Substitutions at the edge of a lipoate–protein ligase: a worked example

The target is a lipoate–protein ligase from the archaeon Candidatus Diapherotrites, and the chain used here may be only one domain of it. Enzymes of this family attach lipoate to the proteins that need it.

Target sequence: MYKIPQGKLVKIELDFDPKGKLIEAVKVTGDFFIYPEDSIRMIENRFMGLPLDKKFMAESLSGFLAENEIQVFGFSPEDLAHAILMAAGMEK

The binder is a minibinder of 67 residues, built from helices joined by loops.

Starting binder sequence: SRFAEAERRLAEILDPDEVRFLLELLRRGGDPDRIYHGDDSGRPGETPAQSAARNERALAILREAAQ

Folding the sequences together gives this model.
Amino acid sequence: MYKIPQGKLVKIELDFDPKGKLIEAVKVTGDFFIYPEDSIRMIENRFMGLPLDKKFMAESLSGFLAENEIQVFGFSPEDLAHAILMAAGMEK
Amino acid sequence: SRFAEAERRLAEILDPDEVRFLLELLRRGGDPDRIYHGDDSGRPGETPAQSAARNERALAILREAAQ
């Protein structure tokens, strides 16, 4: 669970390989708007197989949003990467 | 205009930056029926059901303005 400075909430359900530290699945809920609506699934799927590395995850999502013309309000790629690391017990 | 009216109605239930996001999306020709929203604000005193209802009301306002 992660709240950004403006009171927005991002909640992460995370499955990952603790040995290799690779993401197996992520589910994103909380307080946001995403357009087009199918993009939430695409975002969640984009994280599959990625390493639990803040910069890598944030850069990967940022490029993905731009490439697919996905518009998000409520979290940045950096916010989501931070929330995922919190869910993994790797950040506070 | 209908966008000005929508702005006033949205401002009663959403934060200013949320209103700007949704109205700009509409101005660019976005389809309100293709907006996905979260369902839990985490605000004290607001349940997930109340958060979802507020966002659905906001989308209803957008749909009216788009017609």
């Amino acid at each position: 669970m992660y709240k950004i400075p403006q009171g927005k909430l991002v909640k992460i359900e995370l499955d990952f390989d603790p040995k290799g530290k690779l993401i197996e699945a992520v589910k994103v809920t909380g307080d946001f708007f995403i357009y087009p609506e199918d993009s939430i699934r695409m975002i969640e799927n984009r994280f599959m197989g990625l390493p639990l590395d803040k910069k890598f995850m944030a850069e990967s999502l940022s490029g993905f949003l731009a490439e697919n013309e996905i518009q998000v309000f409520g979290f940045s790629p950096e916010d989501l990467a931070h929330a995922i690391l919190m869910a993994a017990g790797m950040e506070k | 205009s209908r966008f000005a009216e929508a702005e006033r109605r949205l401002a009663e239930i959403l934060d200013p930056d949320e209103v700007r996001f949704l109205l700009e999306l509409l101005r660019r020709g976005g389809d309100p029926d293709r907006i996905y929203h979260g369902d839990d604000s985490g605000r004290p005193g607001e349940t997930p059901a109340q958060s979802a209802a507020r966002n659905e009301r906001a989308l209803a306002i957008l749909r009216e303005a788009a017609q």

The site on the target is centered on a strand running from G30 to Y35, with F33 in the middle. Beside it lie Q71, V72 and F73, and around the rim are the loop residues G7, K8, L9, P36 and E37. The site is therefore greasy at its center, with charges nearby: K8 and K11 are positive, D31 and E37 negative. In the starting binder, helix 2 lays F21 and L22 over the phenylalanines, while the long loop from D31 to R43 runs along the target's strand and exchanges backbone hydrogen bonds with it.

Nothing here was tested at the bench: the structures are computed, and so is every effect on binding. Each step makes one or more substitutions in the best design so far, called the reference, and a variant replaces the reference only if it is predicted to bind better.

Does R43A render the binder less effective at binding the target? Yes, less effective, according to the prediction, so the starting design stays the reference. R43 sits in the loop near the target's K8, a pairing of like charges, and A43 makes only slight contact with L9 and D31. Relieving that repulsion might have been expected to help. The binder's D40 also loses its packing on K11 and a backbone hydrogen bond with G30, which may account for some of the loss.

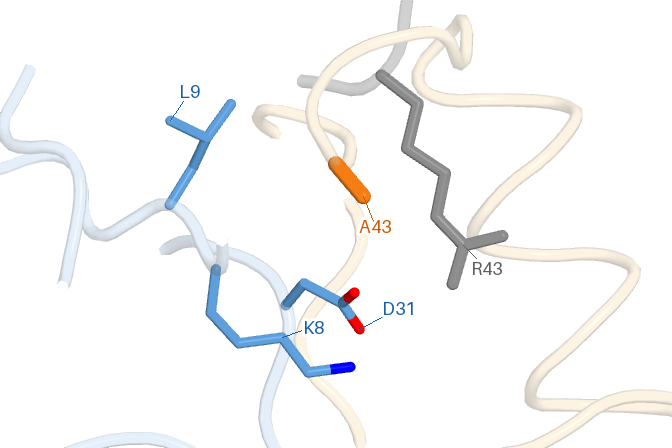
R43A in close-up, with the old side chain gray, the new one orange and the target's K8, L9 and D31 blue. In every panel, a dashed line is a polar contact in that particular model; the text goes by what most predictions agree on, which may be fewer bonds.

Tighter or looser binding after D17L? Much looser, the model predicts, and the reference is unchanged. D17, on helix 2, rests against the target's F73. With leucine there, the model no longer settles on a trustworthy docked arrangement, so there are no new contacts to read. The old contact alone doesn't explain so large a loss, since leucine could also pack on a phenylalanine.

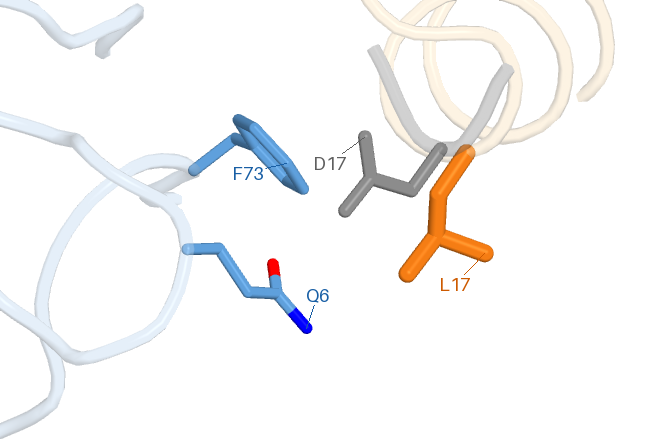
D17L, with the variant laid onto the earlier design's pose, beside the target's Q6 and F73.

Sort F21L into one of three bins: stronger binder, weaker binder, or no change. Weaker binder, by a wide margin in the prediction; F21 stays. This helix 2 residue packs on the target's F33, Q71, V72 and F73, more partners than any other side chain on the helix has. The leucine variant has no reliable docked position. Leucine is greasy too, so what is missed may be the aromatic ring.

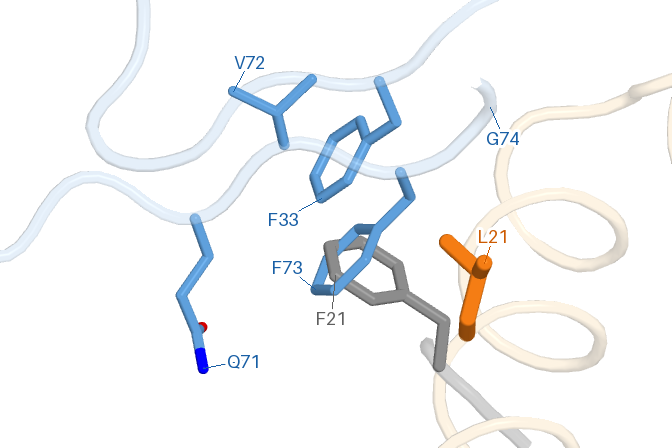
F21L in close-up, near the target's F33, Q71, V72, F73 and G74.

Does D15E+F21Y+R34Y render the binder less effective at binding the target? Yes, far less effective in the model's estimate, and the reference stands. D15 has no steady contact to lose. F21 covers the phenylalanine patch, and R34, in the loop, packs on Y35, P36 and E37 and forms a salt bridge with E37. Tyrosine at 34 cannot keep that charge pairing, which may contribute, but the dock is lost as a whole and the three substitutions can't be judged separately.

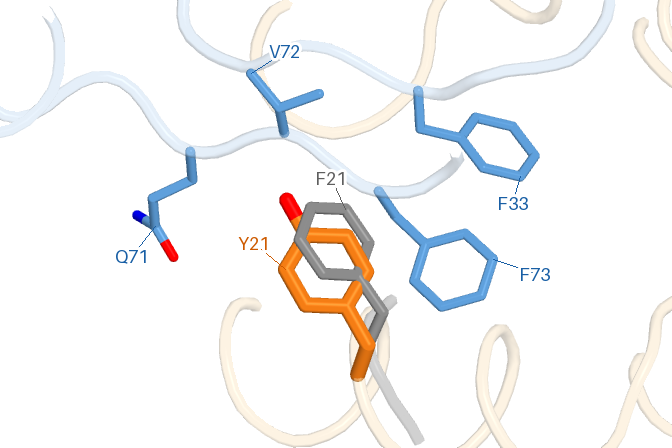
F21Y, with the variant laid onto the earlier design's pose, beside the target's F33, Q71, V72 and F73.

Tighter or looser binding after G42S? Tighter, by prediction, and S42 is carried forward into a new reference. G42, in the loop, only grazes the target's L9. S42 packs on K8 and D31, and its side chain hydrogen-bonds to the backbone of G7 and to D31, while its own backbone also bonds to D31. A small polar side chain probably suits this polar corner. R43 is also no longer close to K8, though D40 gives up its packing on K11.

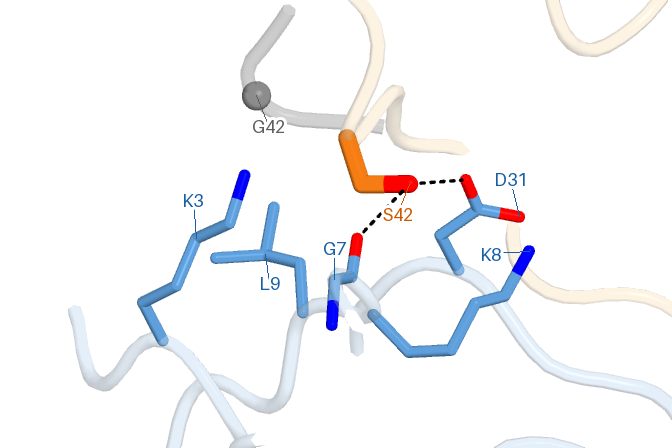
G42S in close-up, with the target's K3, G7, K8, L9 and D31.

Sort F21K into one of the same three bins. Weaker binder, and drastically so in the prediction; the reference keeps F21. The phenylalanine's partners are again F33, Q71, V72 and F73, and the lysine variant finds no dependable dock. A likely reason is that a charged side chain is a poor replacement for a greasy one against two phenylalanines and a valine.

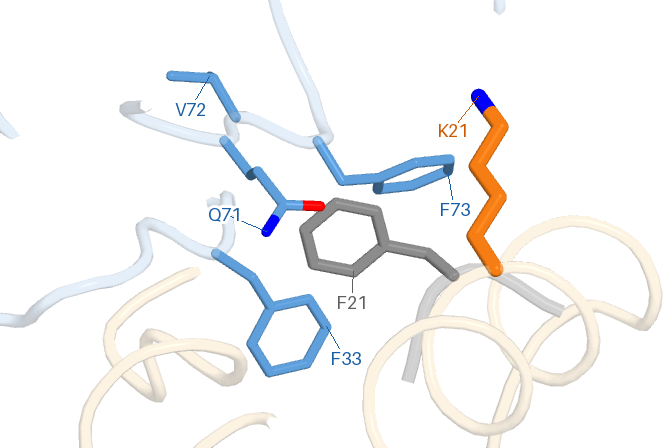
F21K, with the variant laid onto the earlier design's pose, beside the target's F33, Q71, V72 and F73.

Does D40E render the binder less effective at binding the target? No; it is predicted to be about equally effective, and the reference keeps D40. In the loop, D40 packs on the target's L9 and G30, forms a salt bridge with K11 and shares a backbone hydrogen bond with G30. E40 does all of this too. The negative charge is preserved, which probably explains the tie.

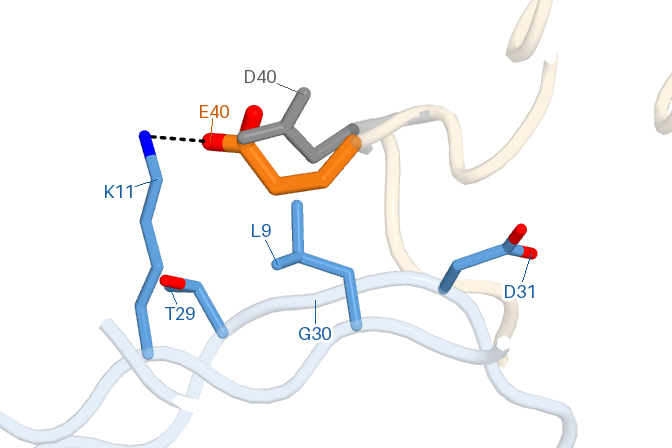
D40E in close-up, with the target's L9, K11, T29, G30 and D31.

Tighter or looser binding after F21M+R34I+N55Y? Much looser, on the model's reckoning, so none of the three is kept. F21 holds the phenylalanine patch, R34 pairs with E37, and N55, on helix 3, packs on F33. The triple variant has no credible docked position. Isoleucine at 34 gives up the charge that faces E37, a plausible part of the trouble, but the blame can't be divided.

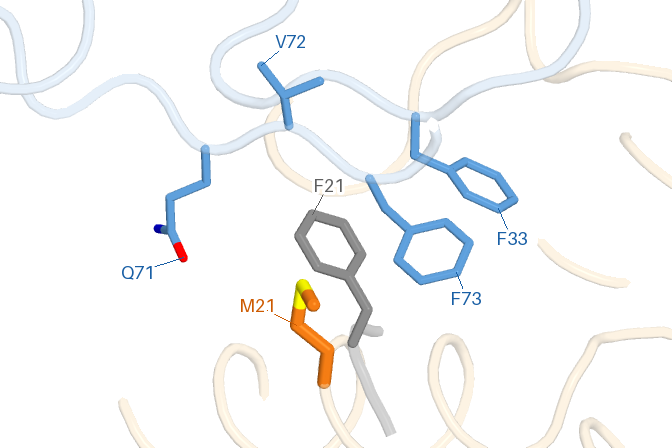
F21M, with the variant laid onto the earlier design's pose, beside the target's F33, Q71, V72 and F73.

Sort Y36V into a bin: stronger, weaker or no change. Stronger binder, by prediction, and V36 joins the reference. Y36, in the loop, packs on the target's F32, I34, E37 and I40 and shares a backbone hydrogen bond with I34. V36 keeps that bond and the packing on I34 and E37 but lets go of F32 and I40. The smaller side chain makes fewer contacts, so the contact list doesn't explain the gain.

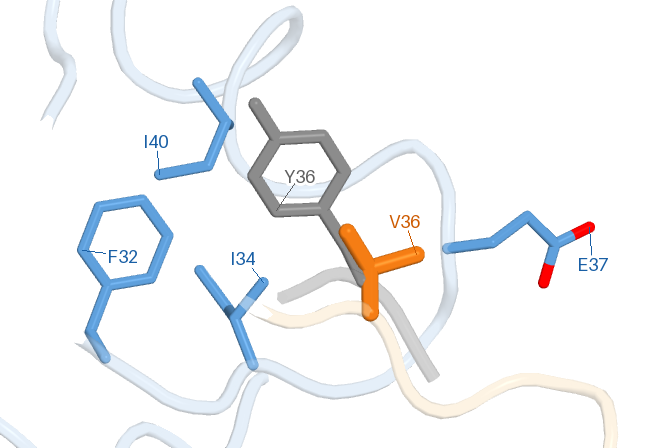
Y36V in close-up, with the target's F32, I34, E37 and I40.

Does I35E+D40Y+L59R render the binder less effective at binding the target? Yes, far less effective as modelled, and the reference is kept. I35 packs on F33 and Y35, D40 pairs with K11, and L59, on helix 3, lightly touches F33. The variant has no convincing dock. Putting charges where greasy side chains met aromatic ones, and removing the charge facing K11, could each do harm; the step doesn't separate them.

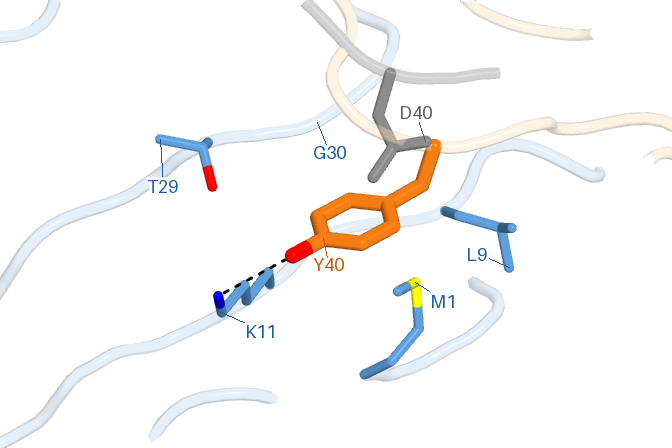
D40Y in close-up, with the target's M1, L9, K11, T29 and G30.

Tighter or looser binding after F3L? Neither, really: the prediction is about level, and F3 stays in the reference. Residue 3, on helix 1, has no steady contact with the target before or after the substitution. Elsewhere L59 gains packing on F33, with no visible benefit. A position that doesn't touch the target probably has little direct say in binding.

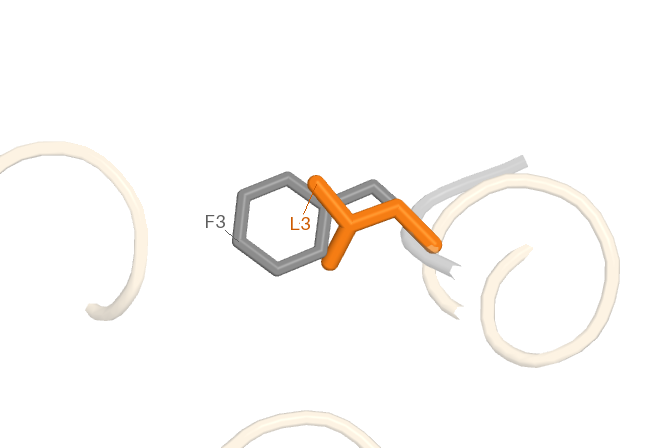
F3L in close-up, where no target residue is close enough to be drawn.

D40E again, now in a reference that carries V36: stronger binder, weaker binder, or no change? No change to speak of, the model predicts, so D40 remains. E40 retains the salt bridge with K11, the packing on L9 and G30 and the backbone bond with G30, and adds packing on K11. S42 also gains a hydrogen bond to the backbone of L9, while E18 comes near D31, a like charge. As before, the preserved charge is the likely reason for the tie.

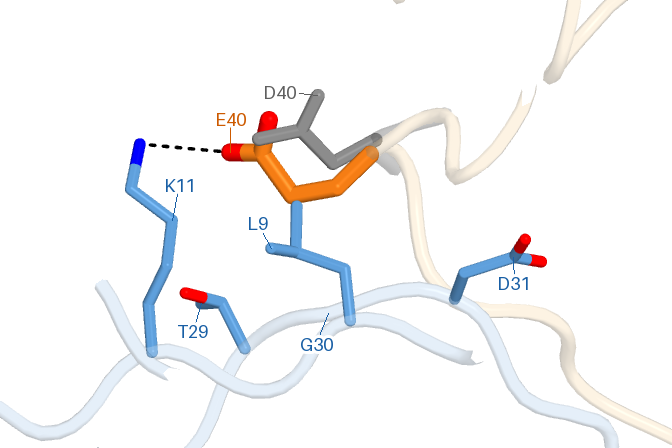
D40E in close-up in the later reference, with the target's L9, K11, T29, G30 and D31.

Does H37R render the binder less effective at binding the target? Yes, much less effective by prediction, and H37 stays. H37, in the loop, packs on F33. R37 appears to do more: it packs on D31, F32 and F33, forms a salt bridge with D31 and bonds to the backbone of F32. Meanwhile I35 loses F33, and D40 loses L9 and its backbone bond with G30. Those losses may matter, but the contacts don't clearly account for so large a drop.

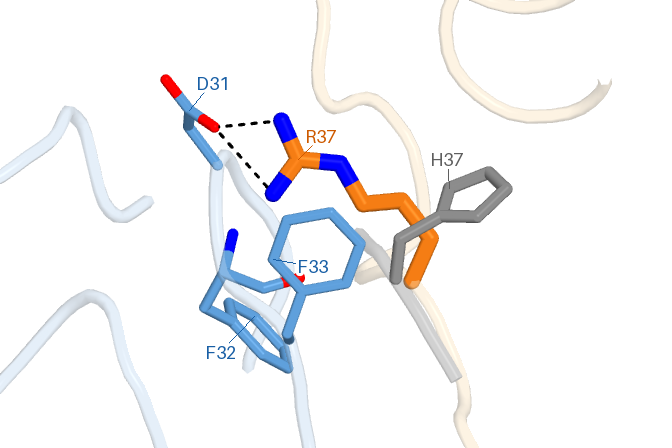
H37R in close-up, with the target's D31, F32 and F33.

Tighter or looser binding after H37Y+G38V+D40S? Much looser, according to the model, and the reference is untouched. Y37 still packs on F33. V38 keeps the backbone bond with F32 and adds packing on T29, G30 and F32. S40 holds on to G30 but loses L9 and the salt bridge with K11, and S42 loses its packing on K8 and its backbone bond to D31. The missing charge opposite K11 may be part of the reason, though the three substitutions came together.

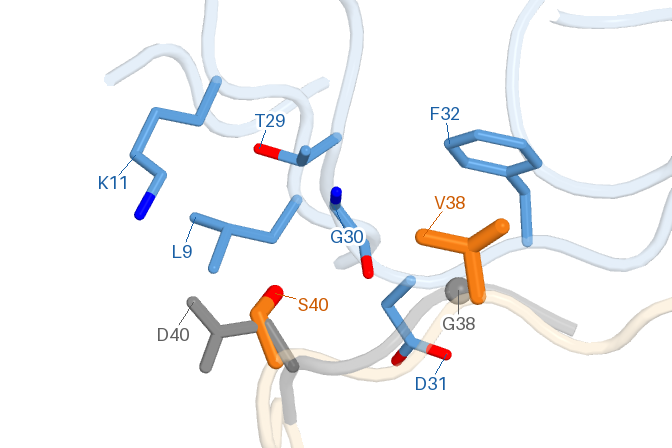
D40S and G38V in close-up, with the target's L9, K11, T29, G30, D31 and F32.

Sort D39R into a bin: stronger, weaker or no change. No change, or close to it, in the prediction; D39 stays. This loop residue meets the target through a backbone hydrogen bond with G30, and R39 keeps it. Even reversing the charge makes little difference, presumably because the side chain itself has no listed contact.

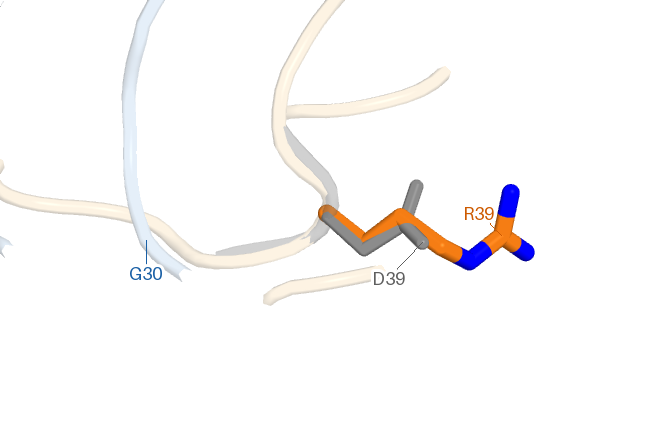
D39R in close-up, with the target's G30.

Does R34L render the binder less effective at binding the target? Yes, less effective, the model expects, and R34 is retained. L34 still packs on Y35, P36 and E37 and keeps the backbone bond with E37. What disappears is the salt bridge with E37, the likeliest cause. New contacts elsewhere, including a salt bridge from D15 to K8, don't make up the difference.

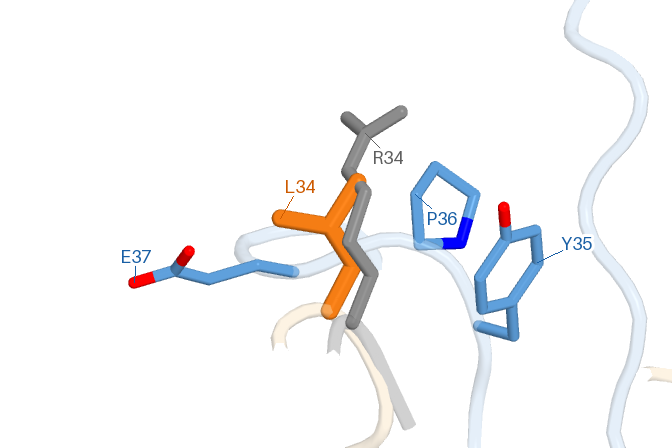
R34L in close-up, with the target's Y35, P36 and E37.

Tighter or looser binding after G30I+D40E+N55K? Tighter, by prediction, and all three enter the reference. The binder's own G30, in a loop, hardly reaches the target's Y35, whereas I30 packs on it. E40 keeps its salt bridge with K11. K55 still packs on F33 and adds a salt bridge with D31. D15 also pairs with K8, though L25 loses its packing on Y35. D40E made no difference alone, so the gain may lie with I30, K55 or the combination; this step can't say which.

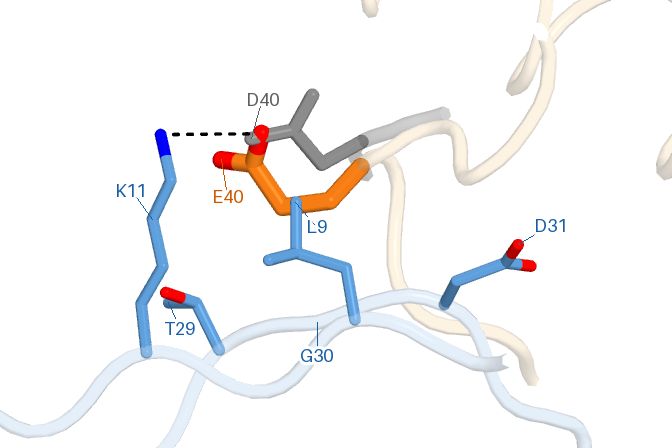
D40E in close-up, with the target's L9, K11, T29, G30 and D31.

Sort F21W into a bin: stronger, weaker or no change. No change, or nearly none, is predicted, so F21 stays. W21 packs on the same four target residues, F33, Q71, V72 and F73. Another large aromatic side chain seems able to do the phenylalanine's job.

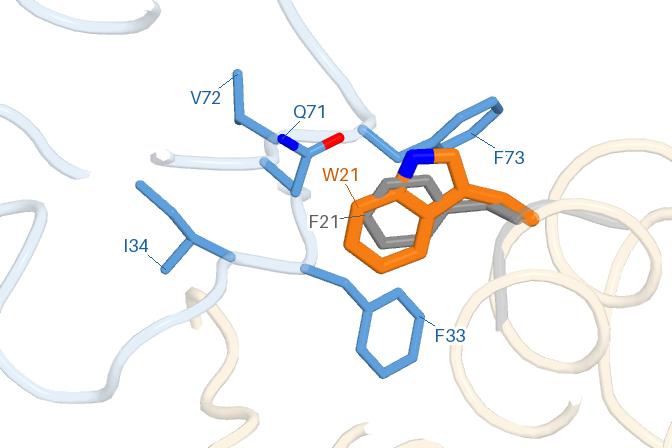
F21W in close-up, with the target's F33, I34, Q71, V72 and F73.

Does E18R render the binder less effective at binding the target? No; about equally effective in the model's view, and the reference keeps E18. On helix 2, E18 forms a salt bridge with K8 and packs on F73, but sits close to D31, a like charge. R18 pairs with D31 instead, packs on F33 and F73, and bonds to the backbone of G7 and D31. D15 loses its salt bridge with K8. One charge pairing seems to be traded for another.

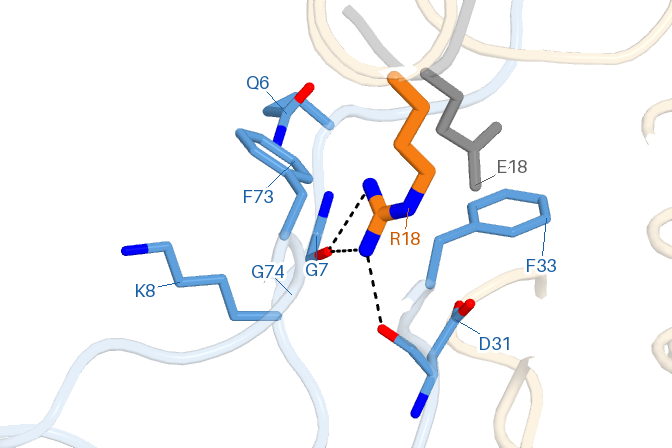
E18R in close-up, with the target's Q6, G7, K8, D31, F33, F73 and G74.

That was the last step, and the reference as it now stands is the best design overall. It carries G30I, Y36V, D40E, G42S and N55K, and is predicted to bind far better than the starting design.

Final binder sequence: SRFAEAERRLAEILDPDEVRFLLELLRRGIDPDRIVHGDESSRPGETPAQSAARKERALAILREAAQ

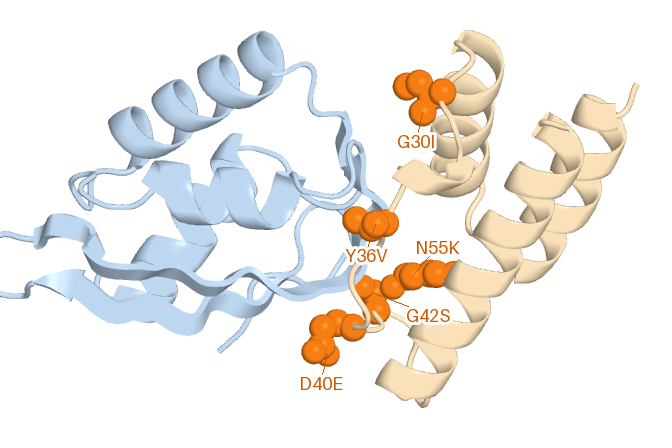
The whole final complex, with the target pale blue, the binder pale orange and the side chains that differ from the start shown as orange spheres.

What does this target want from a binder? The predictions favor a large aromatic side chain at position 21, against F33, V72 and F73. Phenylalanine and tryptophan serve equally well, while leucine and lysine each lose the dock. Methionine and tyrosine failed only in company, so they remain unjudged. Position 17 is best left as aspartate, since leucine fails there for reasons the contacts don't show.

Along the loop, the predictions favor matching the target's charges: an arginine at 34 facing E37, and an acid at 40, either aspartate or glutamate, facing K11. They also favor a small polar serine at 42, near G7, K8 and D31, and valine over tyrosine at 36. H37 should stay, because even an arginine that gains a salt bridge is predicted to do badly. R43 also looks worth keeping, although it was tested only before S42 arrived. Isoleucine at 30 and lysine at 55 are promising but unproven separately.

Some positions are forgiving: 39 works through its backbone, 3 doesn't touch the target, and 18 accepts either charge because K8 and D31 are both nearby. The things to avoid are a lysine, or a smaller greasy side chain such as leucine, in place of the aromatic at 21, and the loss of the charge facing E37. Losing the one facing K11 also looks risky, though it was tried only alongside other substitutions. Finally, a longer list of contacts is not a promise of tighter binding: H37R gained several and was predicted to be much weaker, while Y36V lost some and was predicted to be stronger.